Antibody side chains at the surface of a Rhizobium DUF6894 protein

The target is a DUF6894 domain-containing protein from Rhizobium sp. BK313, and the sequence used here may be just one domain of it.

Target sequence: MTKVFFTTTDKDGVIVGDTGYDYPDLIAAIAQAKATLAEMASDNIPLQAGDVLSVSIENVRRDTVATMRLVFQIEFPTSAV

The site spans a helical face running from Q32 to N44, neighbouring strand residues including F6, T8, I15 and Y21, and two loop regions, one around K11 and D12 and the other around I45 and P46. The binder is an antibody Fv, with a heavy and a light variable domain.

Starting design: VH: QVQLQQSDAELVKPGASVKISCKASGYDIIASYMHWAKQKPEQGLEWIGYIFLLVDYIKYNEKFKGKATLTADKSSSTAYMQLNSLTSEDSAVYFCKRGIDDHWGQGTTLTVSS VL: DIQMTQSPASLSVSVGETVTITCRASENINGYLAWYQQKQGKSPQLLVYAASNLADGVPSRFSGSGSGTQYSLKINSLQSEDFGSYYCQHGYGGTRTFGGGTRLEIK

Structure prediction before any mutation:
């Protein structure tokens, strides 16, 4: 088991988690971060162009070991709308 | 399957506090926002706030700051809402709700009577 | 906070009729709007999310539309199970606000 901490970023800013959660490995923690990122996107839909949601995974020393980002972009073709 | 089971109806006196529970099953409660809402008879729904356990974050509707306190416990998979300094205006049905999807608790009726 | 004005407050209609319920936001909410149905004594259930997307299992007689500050829920060919209350809710920004609700009653 490895203990990790999470930090999220959304339209309300950066939120640093103080509670550690135990996972078998980093791959399992990434799976959690992906699931959470999907839920964050769902709760904030629709996003504005250029908006970024992120979930960062930190080790027990509070070093960031992975960051998942969801970047929303709108592209308008010149012939449409 | 996702299920949110709320605690039973409460009858309490003015000035007391109450703690309503919402037990989640079928998913990990740290992964999602847990929202709470209030509904009085013949009135609309009011959003109280949410708790996001992954990062220990709570957001309140300004109307409910000081009235409601949101907590949760991963080990029991349960979210809680405490309501303080109860008055008759707090008599309502209270719902917990997972994110934007269609997973609501069944509601907990709170009656505040003298 | 963003205010949501929902109309009408109530409707009395017959099975088979078509109804439209509207919500107006006090400022642009960019399609961050959901519609819920609530039966007497039950929790609300999601009908429409992101203004126009039907939730899973919702009949095609329901449709949502709108943009900016103006949004509508349309129910074609009303069925007996469609009677109840309807609420819109914005999800724009960090806050949430419900509309005042519409009670849909059988004539």

Numbering is sequential along each chain. Binder residues are labelled heavy or light, and all others belong to the target. Every structure and outcome here is a computed prediction, and none comes from a measurement.

At the start, heavy CDR-H2 lies across the strands and the adjoining helix, while CDR-H1 and CDR-H3 follow the helical face. Light CDR-L1 meets the P46 loop, and CDR-L3 reaches D43. Each mutant is made from, and compared with, the best design so far, which we call the parent sequence.

1. Light G94N is predicted to bind more weakly than the parent sequence. The glycine, in CDR-L3, only grazes target D12, and the asparagine mutant makes a backbone hydrogen bond to that residue. Elsewhere, heavy V55 loses touch with target T7. These small changes do not really explain the decline, but they show that an added hydrogen bond need not improve a design. The swap is dropped.

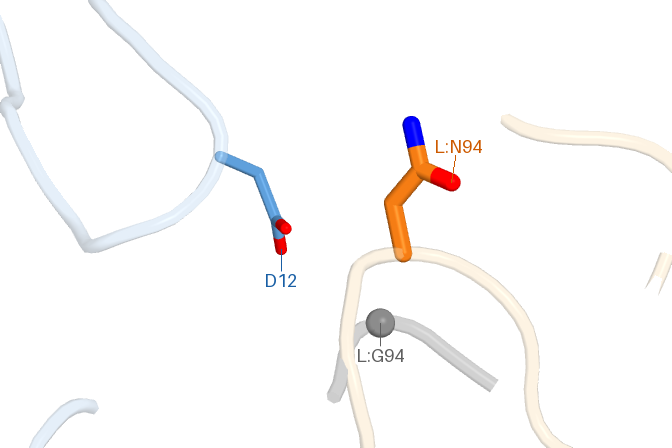
Light G94N beside target D12, with the old side chain in gray, the new one in orange and target residues in blue, as in all the close-ups. Each close-up shows one of several predicted models, with close polar atoms joined by dashes; only those that persist from model to model count as bonds in the text.

2. Light G31S ranks about the same as the parent sequence. This CDR-L1 glycine brushes target P46, and the serine finds no lasting partner. A small polar group at the edge of the interface seems to cost little and offer little, so the glycine stays.

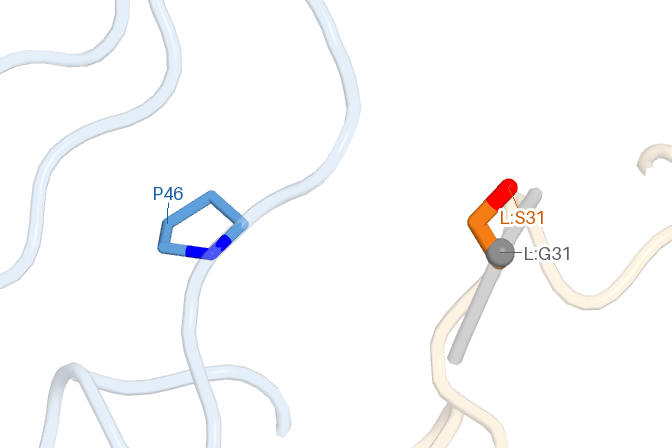
Light G31S near target P46.

3. Heavy R98N is far less likely to bind, by the model. The arginine, in CDR-H3, forms a salt bridge with E39 on the target helix. Asparagine is neutral and much shorter, so it can supply neither the charge nor the reach. The mutant cannot be placed reliably on the target, which suggests that this ion pair helps anchor the whole Fv. We keep the arginine.

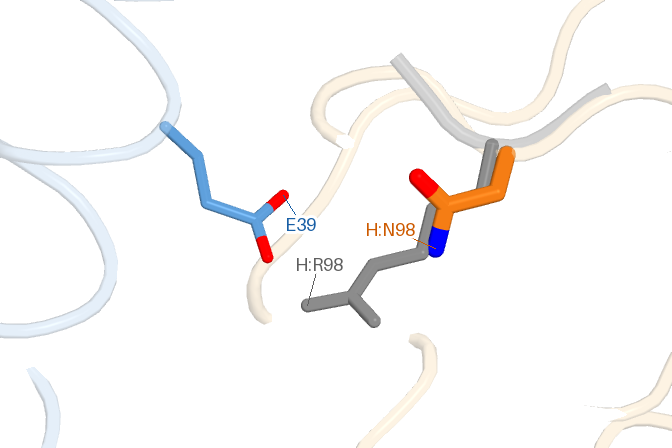
Heavy R98N with target E39.

4. Heavy L54R ranks far worse. The CDR-H2 leucine rests against target F6 and T36, where strand meets helix. With arginine there, the model settles on no trustworthy arrangement, so we have no new contacts to read. The likely trouble is that a long, charged side chain needs room and polar partners in a spot suited to a compact hydrocarbon. The leucine remains.

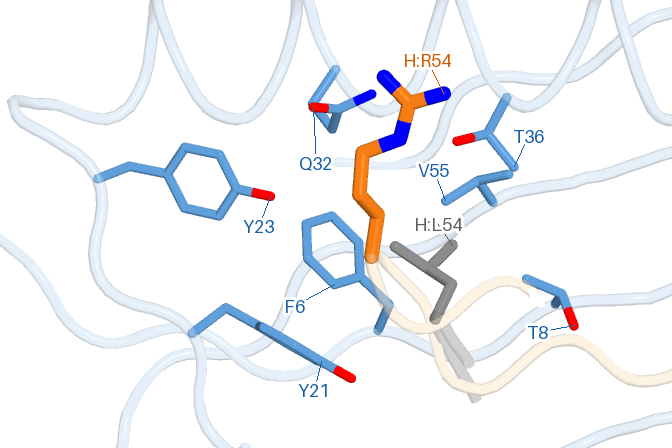
Heavy L54R among target residues including F6, Y21, Q32 and T36.

5. Light G93R is predicted to bind more tightly. The CDR-L3 glycine has no consistent contact, whereas the arginine just reaches target K11 and D12. Heavy K74, in the framework, also gains a hydrogen bond to target Y21, and heavy V55 loses T7. A positive charge may suit a loop carrying D10 and D12, but no salt bridge appears, so the contacts explain the gain only in part. This mutant becomes the parent sequence.

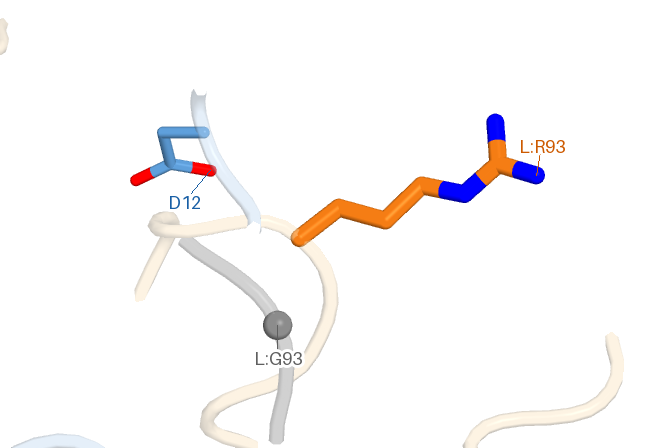
Light G93R next to target D12.

6. With heavy V55A, the predicted binding is far weaker. The CDR-H2 valine nestles among target F6, T8, I15 and G17. Alanine removes just two methyl groups, yet the model can no longer dock the Fv with confidence. Presumably the branched side chain fills this patch of the strands, and alanine leaves a gap. The valine is retained.

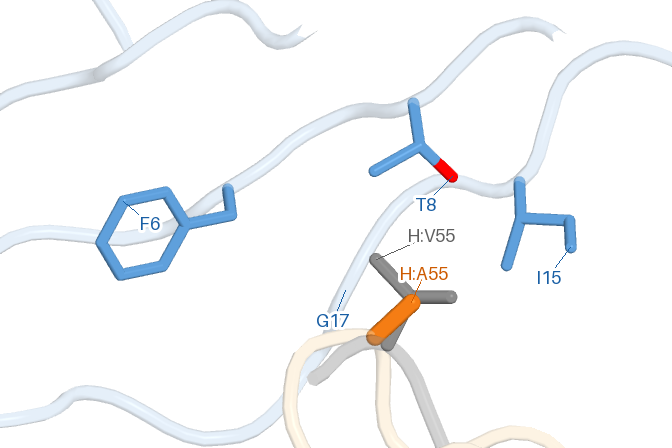
Heavy V55A with target F6, T8, I15 and G17.

7. Light G31K ranks worse. Like the glycine, the lysine only skims target P46. The losses lie across the interface: heavy D28 gives up a hydrogen bond to Q32, heavy A31 leaves A35, and heavy L54 leaves Q32. Since serine is tolerated here, the lysine's length or charge may be shifting the Fv, though the local contacts do not show how. The parent sequence is unchanged.

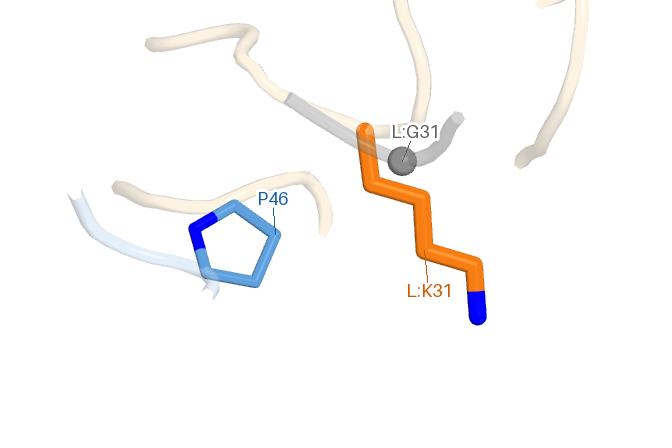
Light G31K near target P46.

8. Light G94R is more likely to bind, by the model. Where glycine hardly meets target D12, the arginine forms a salt bridge with D10, lies along D12 and I15, and hydrogen-bonds to the backbone of G13. Heavy D101 picks up a hydrogen bond to S42 as well. Compare the asparagine of mutant 1, albeit on an earlier parent sequence: simply adding a polar side chain is not enough. Arginine probably succeeds because it has the length to lie along the loop and the charge to pair with D10. The swap is carried forward alongside light R93.

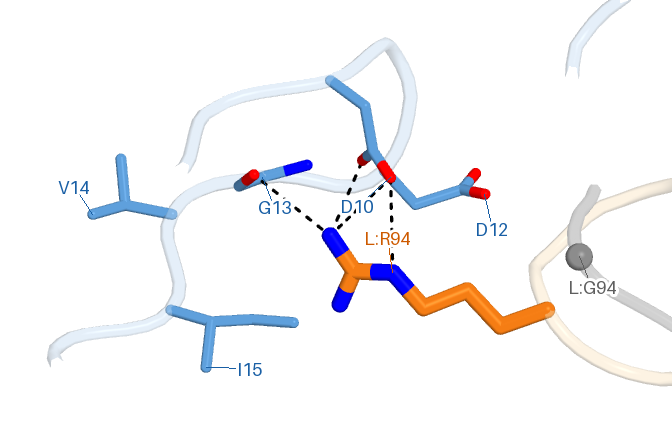
Light G94R with target D10, D12, G13 and I15.

9. The double mutant heavy Y57H/light A50D is predicted to bind more weakly. In CDR-H2, the histidine keeps the tyrosine's contact with target I15. In CDR-L2, the alanine sits against both I45 and P46, but the aspartate holds only P46. Heavy D28 also loses its hydrogen bond to Q32, and heavy A31 comes away from A35 and T36. A carboxylate beside two nonpolar residues is a plausible culprit, but we cannot separate its effect from the histidine's. Neither swap is kept.

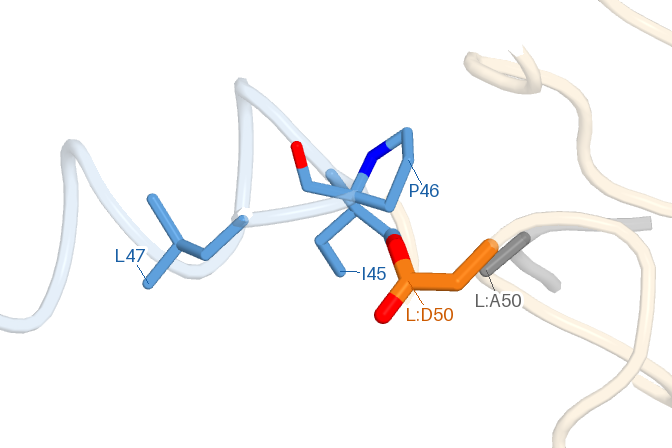
Light A50D beside target I45, P46 and L47.

10. Heavy L54P ranks worse. In the current parent sequence, the leucine touches target F6, Q32 and T36, and proline retains only T36. The hydrogen bonds from heavy K74 to Y21 and heavy D101 to S42 disappear. Heavy A31 trades its packing against T36 for a backbone hydrogen bond, and heavy I100 meets S42. Proline is nonpolar but probably too short to reach F6, and it constrains the loop backbone. Taken with the arginine of mutant 4, this suggests that both shape and hydrophobicity matter here. Leucine stays.

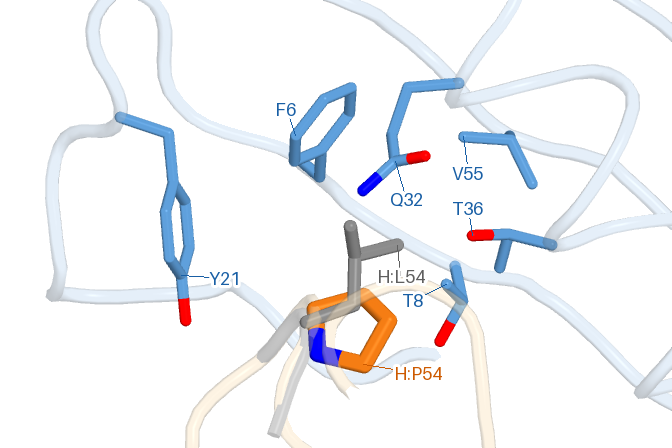
Heavy L54P among target residues including F6, Q32 and T36.

11. By the model, light Y32V/A50S is less likely to bind. The CDR-L1 tyrosine spreads over target K11, N44, I45 and P46 and hydrogen-bonds to the P46 backbone. Valine, with neither ring nor hydroxyl, touches only P46. The serine at light 50 loses I45 and scarcely reaches P46. Heavy D56 gains packing against T19, but heavy D28 and A31 lose their hold on the helix, as in mutant 9. The missing tyrosine looks like the larger loss, although the swaps are not tested separately. Both are discarded.

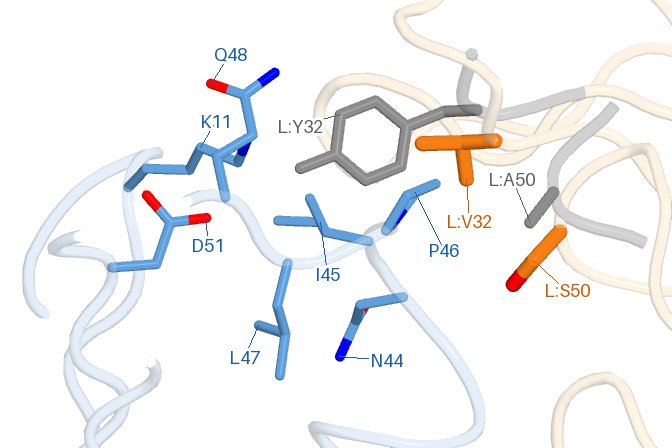
Light Y32V/A50S with target residues including K11, N44, I45 and P46.

12. Heavy D101L ranks better. The CDR-H3 aspartate hydrogen-bonds to target S42, and the leucine leans against the same serine instead, while heavy D56 gains packing against T19. Why might giving up a hydrogen bond help? A carboxylate is costly to strip of water, and this one faces a helix already carrying E39 and D43. Leucine probably covers the surface without either penalty. It joins the parent sequence.

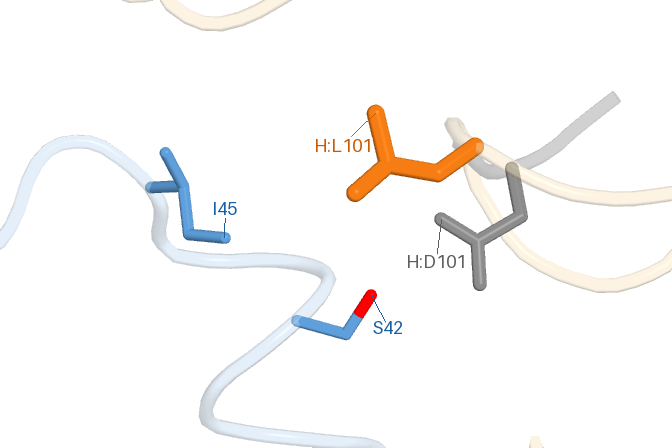
Heavy D101L with target S42 and I45.

13. Heavy F52Y is predicted to bind far more weakly. The CDR-H2 phenylalanine fits against target T8, T36 and M40, and the tyrosine keeps only a tenuous hold on them. Heavy Y33 loses M40 and D43, and heavy A31 loses A35. New polar contacts appear, from heavy Y33 to D10 and from light R93 and R96 to D12, but they do not compensate. The likeliest reading is that the snug site has no place for the extra hydroxyl, so the Fv shifts away from the helix. We keep the phenylalanine.

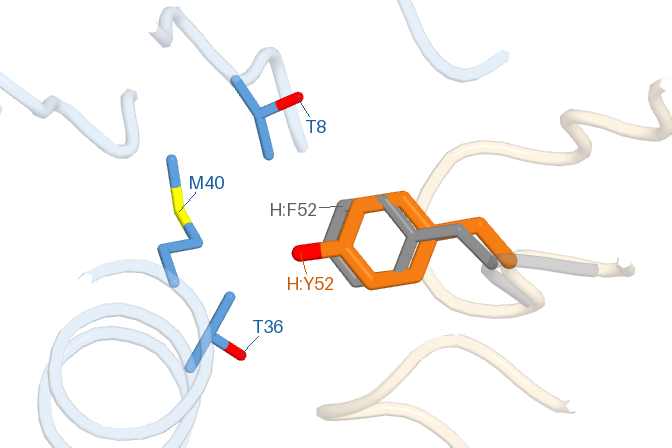
Heavy F52Y with target T8, T36 and M40.

14. Heavy A31S/L53I is more likely to bind, by the model. In CDR-H1, the serine preserves the alanine's contacts with target A35 and T36 and adds a hydrogen bond to Q32. In CDR-H2, the isoleucine loses the backbone hydrogen bond that the leucine makes to Y21, but neighbouring heavy L54 takes up that bond and also settles against Y21. Heavy V55 loses T8, and heavy D56 releases the backbone of D18 and T19. The gain could come from the serine's hydroxyl, the reseated loop or both. The two swaps are carried forward together.

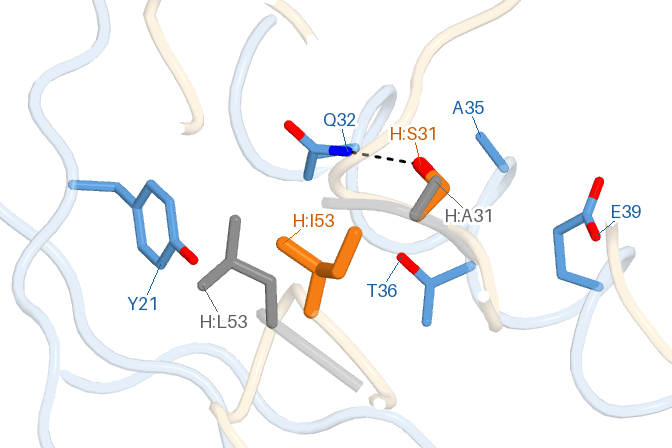
Heavy A31S/L53I with target Y21, Q32, A35, T36 and E39.

15. Heavy I53L/light R93Y ranks worse. The restored leucine recovers its backbone hydrogen bond to target Y21, heavy V55 regains T8, and heavy L54 loses its hold on Y21, undoing much of the previous rearrangement. In CDR-L3, the arginine lies against D12, whereas the tyrosine only brushes K11 and D12. Light R96 also ends up close to target K11, a pairing of like charges. Either swap could account for the decline, and neither is adopted.

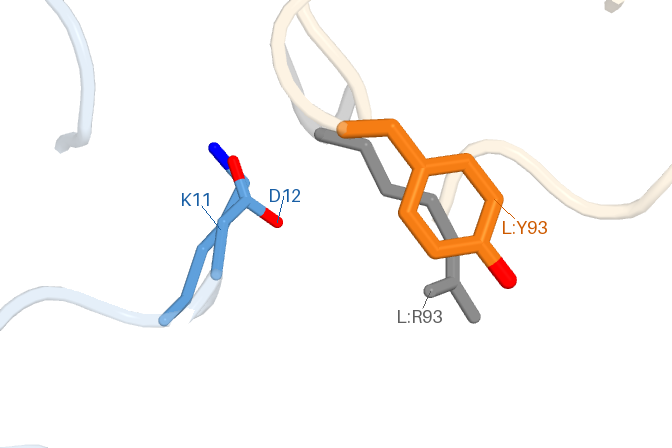
Light R93Y beside target K11 and D12.

The best design overall is mutant 14, which carries heavy A31S/L53I/D101L and light G93R/G94R. It ranks far better than the starting design, and its predicted interface is a confident one.

Final design: VH: QVQLQQSDAELVKPGASVKISCKASGYDIISSYMHWAKQKPEQGLEWIGYIFILVDYIKYNEKFKGKATLTADKSSSTAYMQLNSLTSEDSAVYFCKRGILDHWGQGTTLTVSS VL: DIQMTQSPASLSVSVGETVTITCRASENINGYLAWYQQKQGKSPQLLVYAASNLADGVPSRFSGSGSGTQYSLKINSLQSEDFGSYYCQHGYRRTRTFGGGTRLEIK

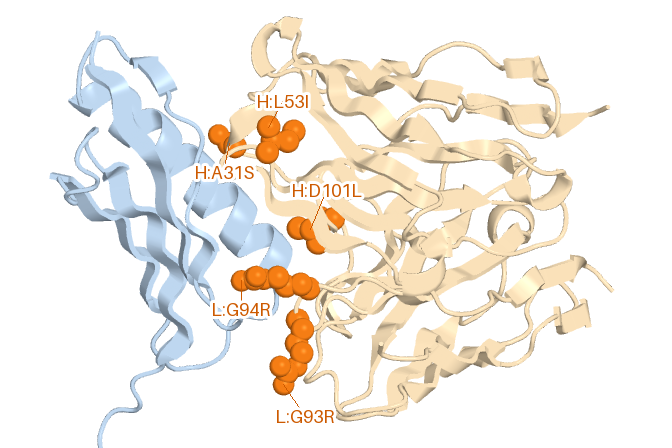
The whole final complex, with the target in pale blue, the binder in pale orange and the side chains that differ from the start as orange spheres.

For this target, the predictions favor a closely fitted nonpolar core in CDR-H2: phenylalanine at heavy 52 against T8, T36 and M40, leucine at heavy 54 against F6 and T36, and valine at heavy 55 against F6, I15 and G17. Adding a hydroxyl or a charge, or shortening a side chain, is costly at the core positions where it is tried.

Around that core, they favor positive charges facing the target's acids. Heavy R98 pairs with E39 and light R94 with D10, while light R93 sits beside D12. Light R96 also pairs with D43, though it is never varied. At heavy 101, by S42, leucine is preferred to aspartate. With less certainty, because the swaps come in pairs, the model favors heavy S31 and I53 near Q32 and Y21, and light Y32 and A50 over I45 and P46.

The predictions argue against removing the charge at heavy 98, placing asparagine at light 94 or lysine at light 31, and accepting new polar contacts at the expense of the core's fit.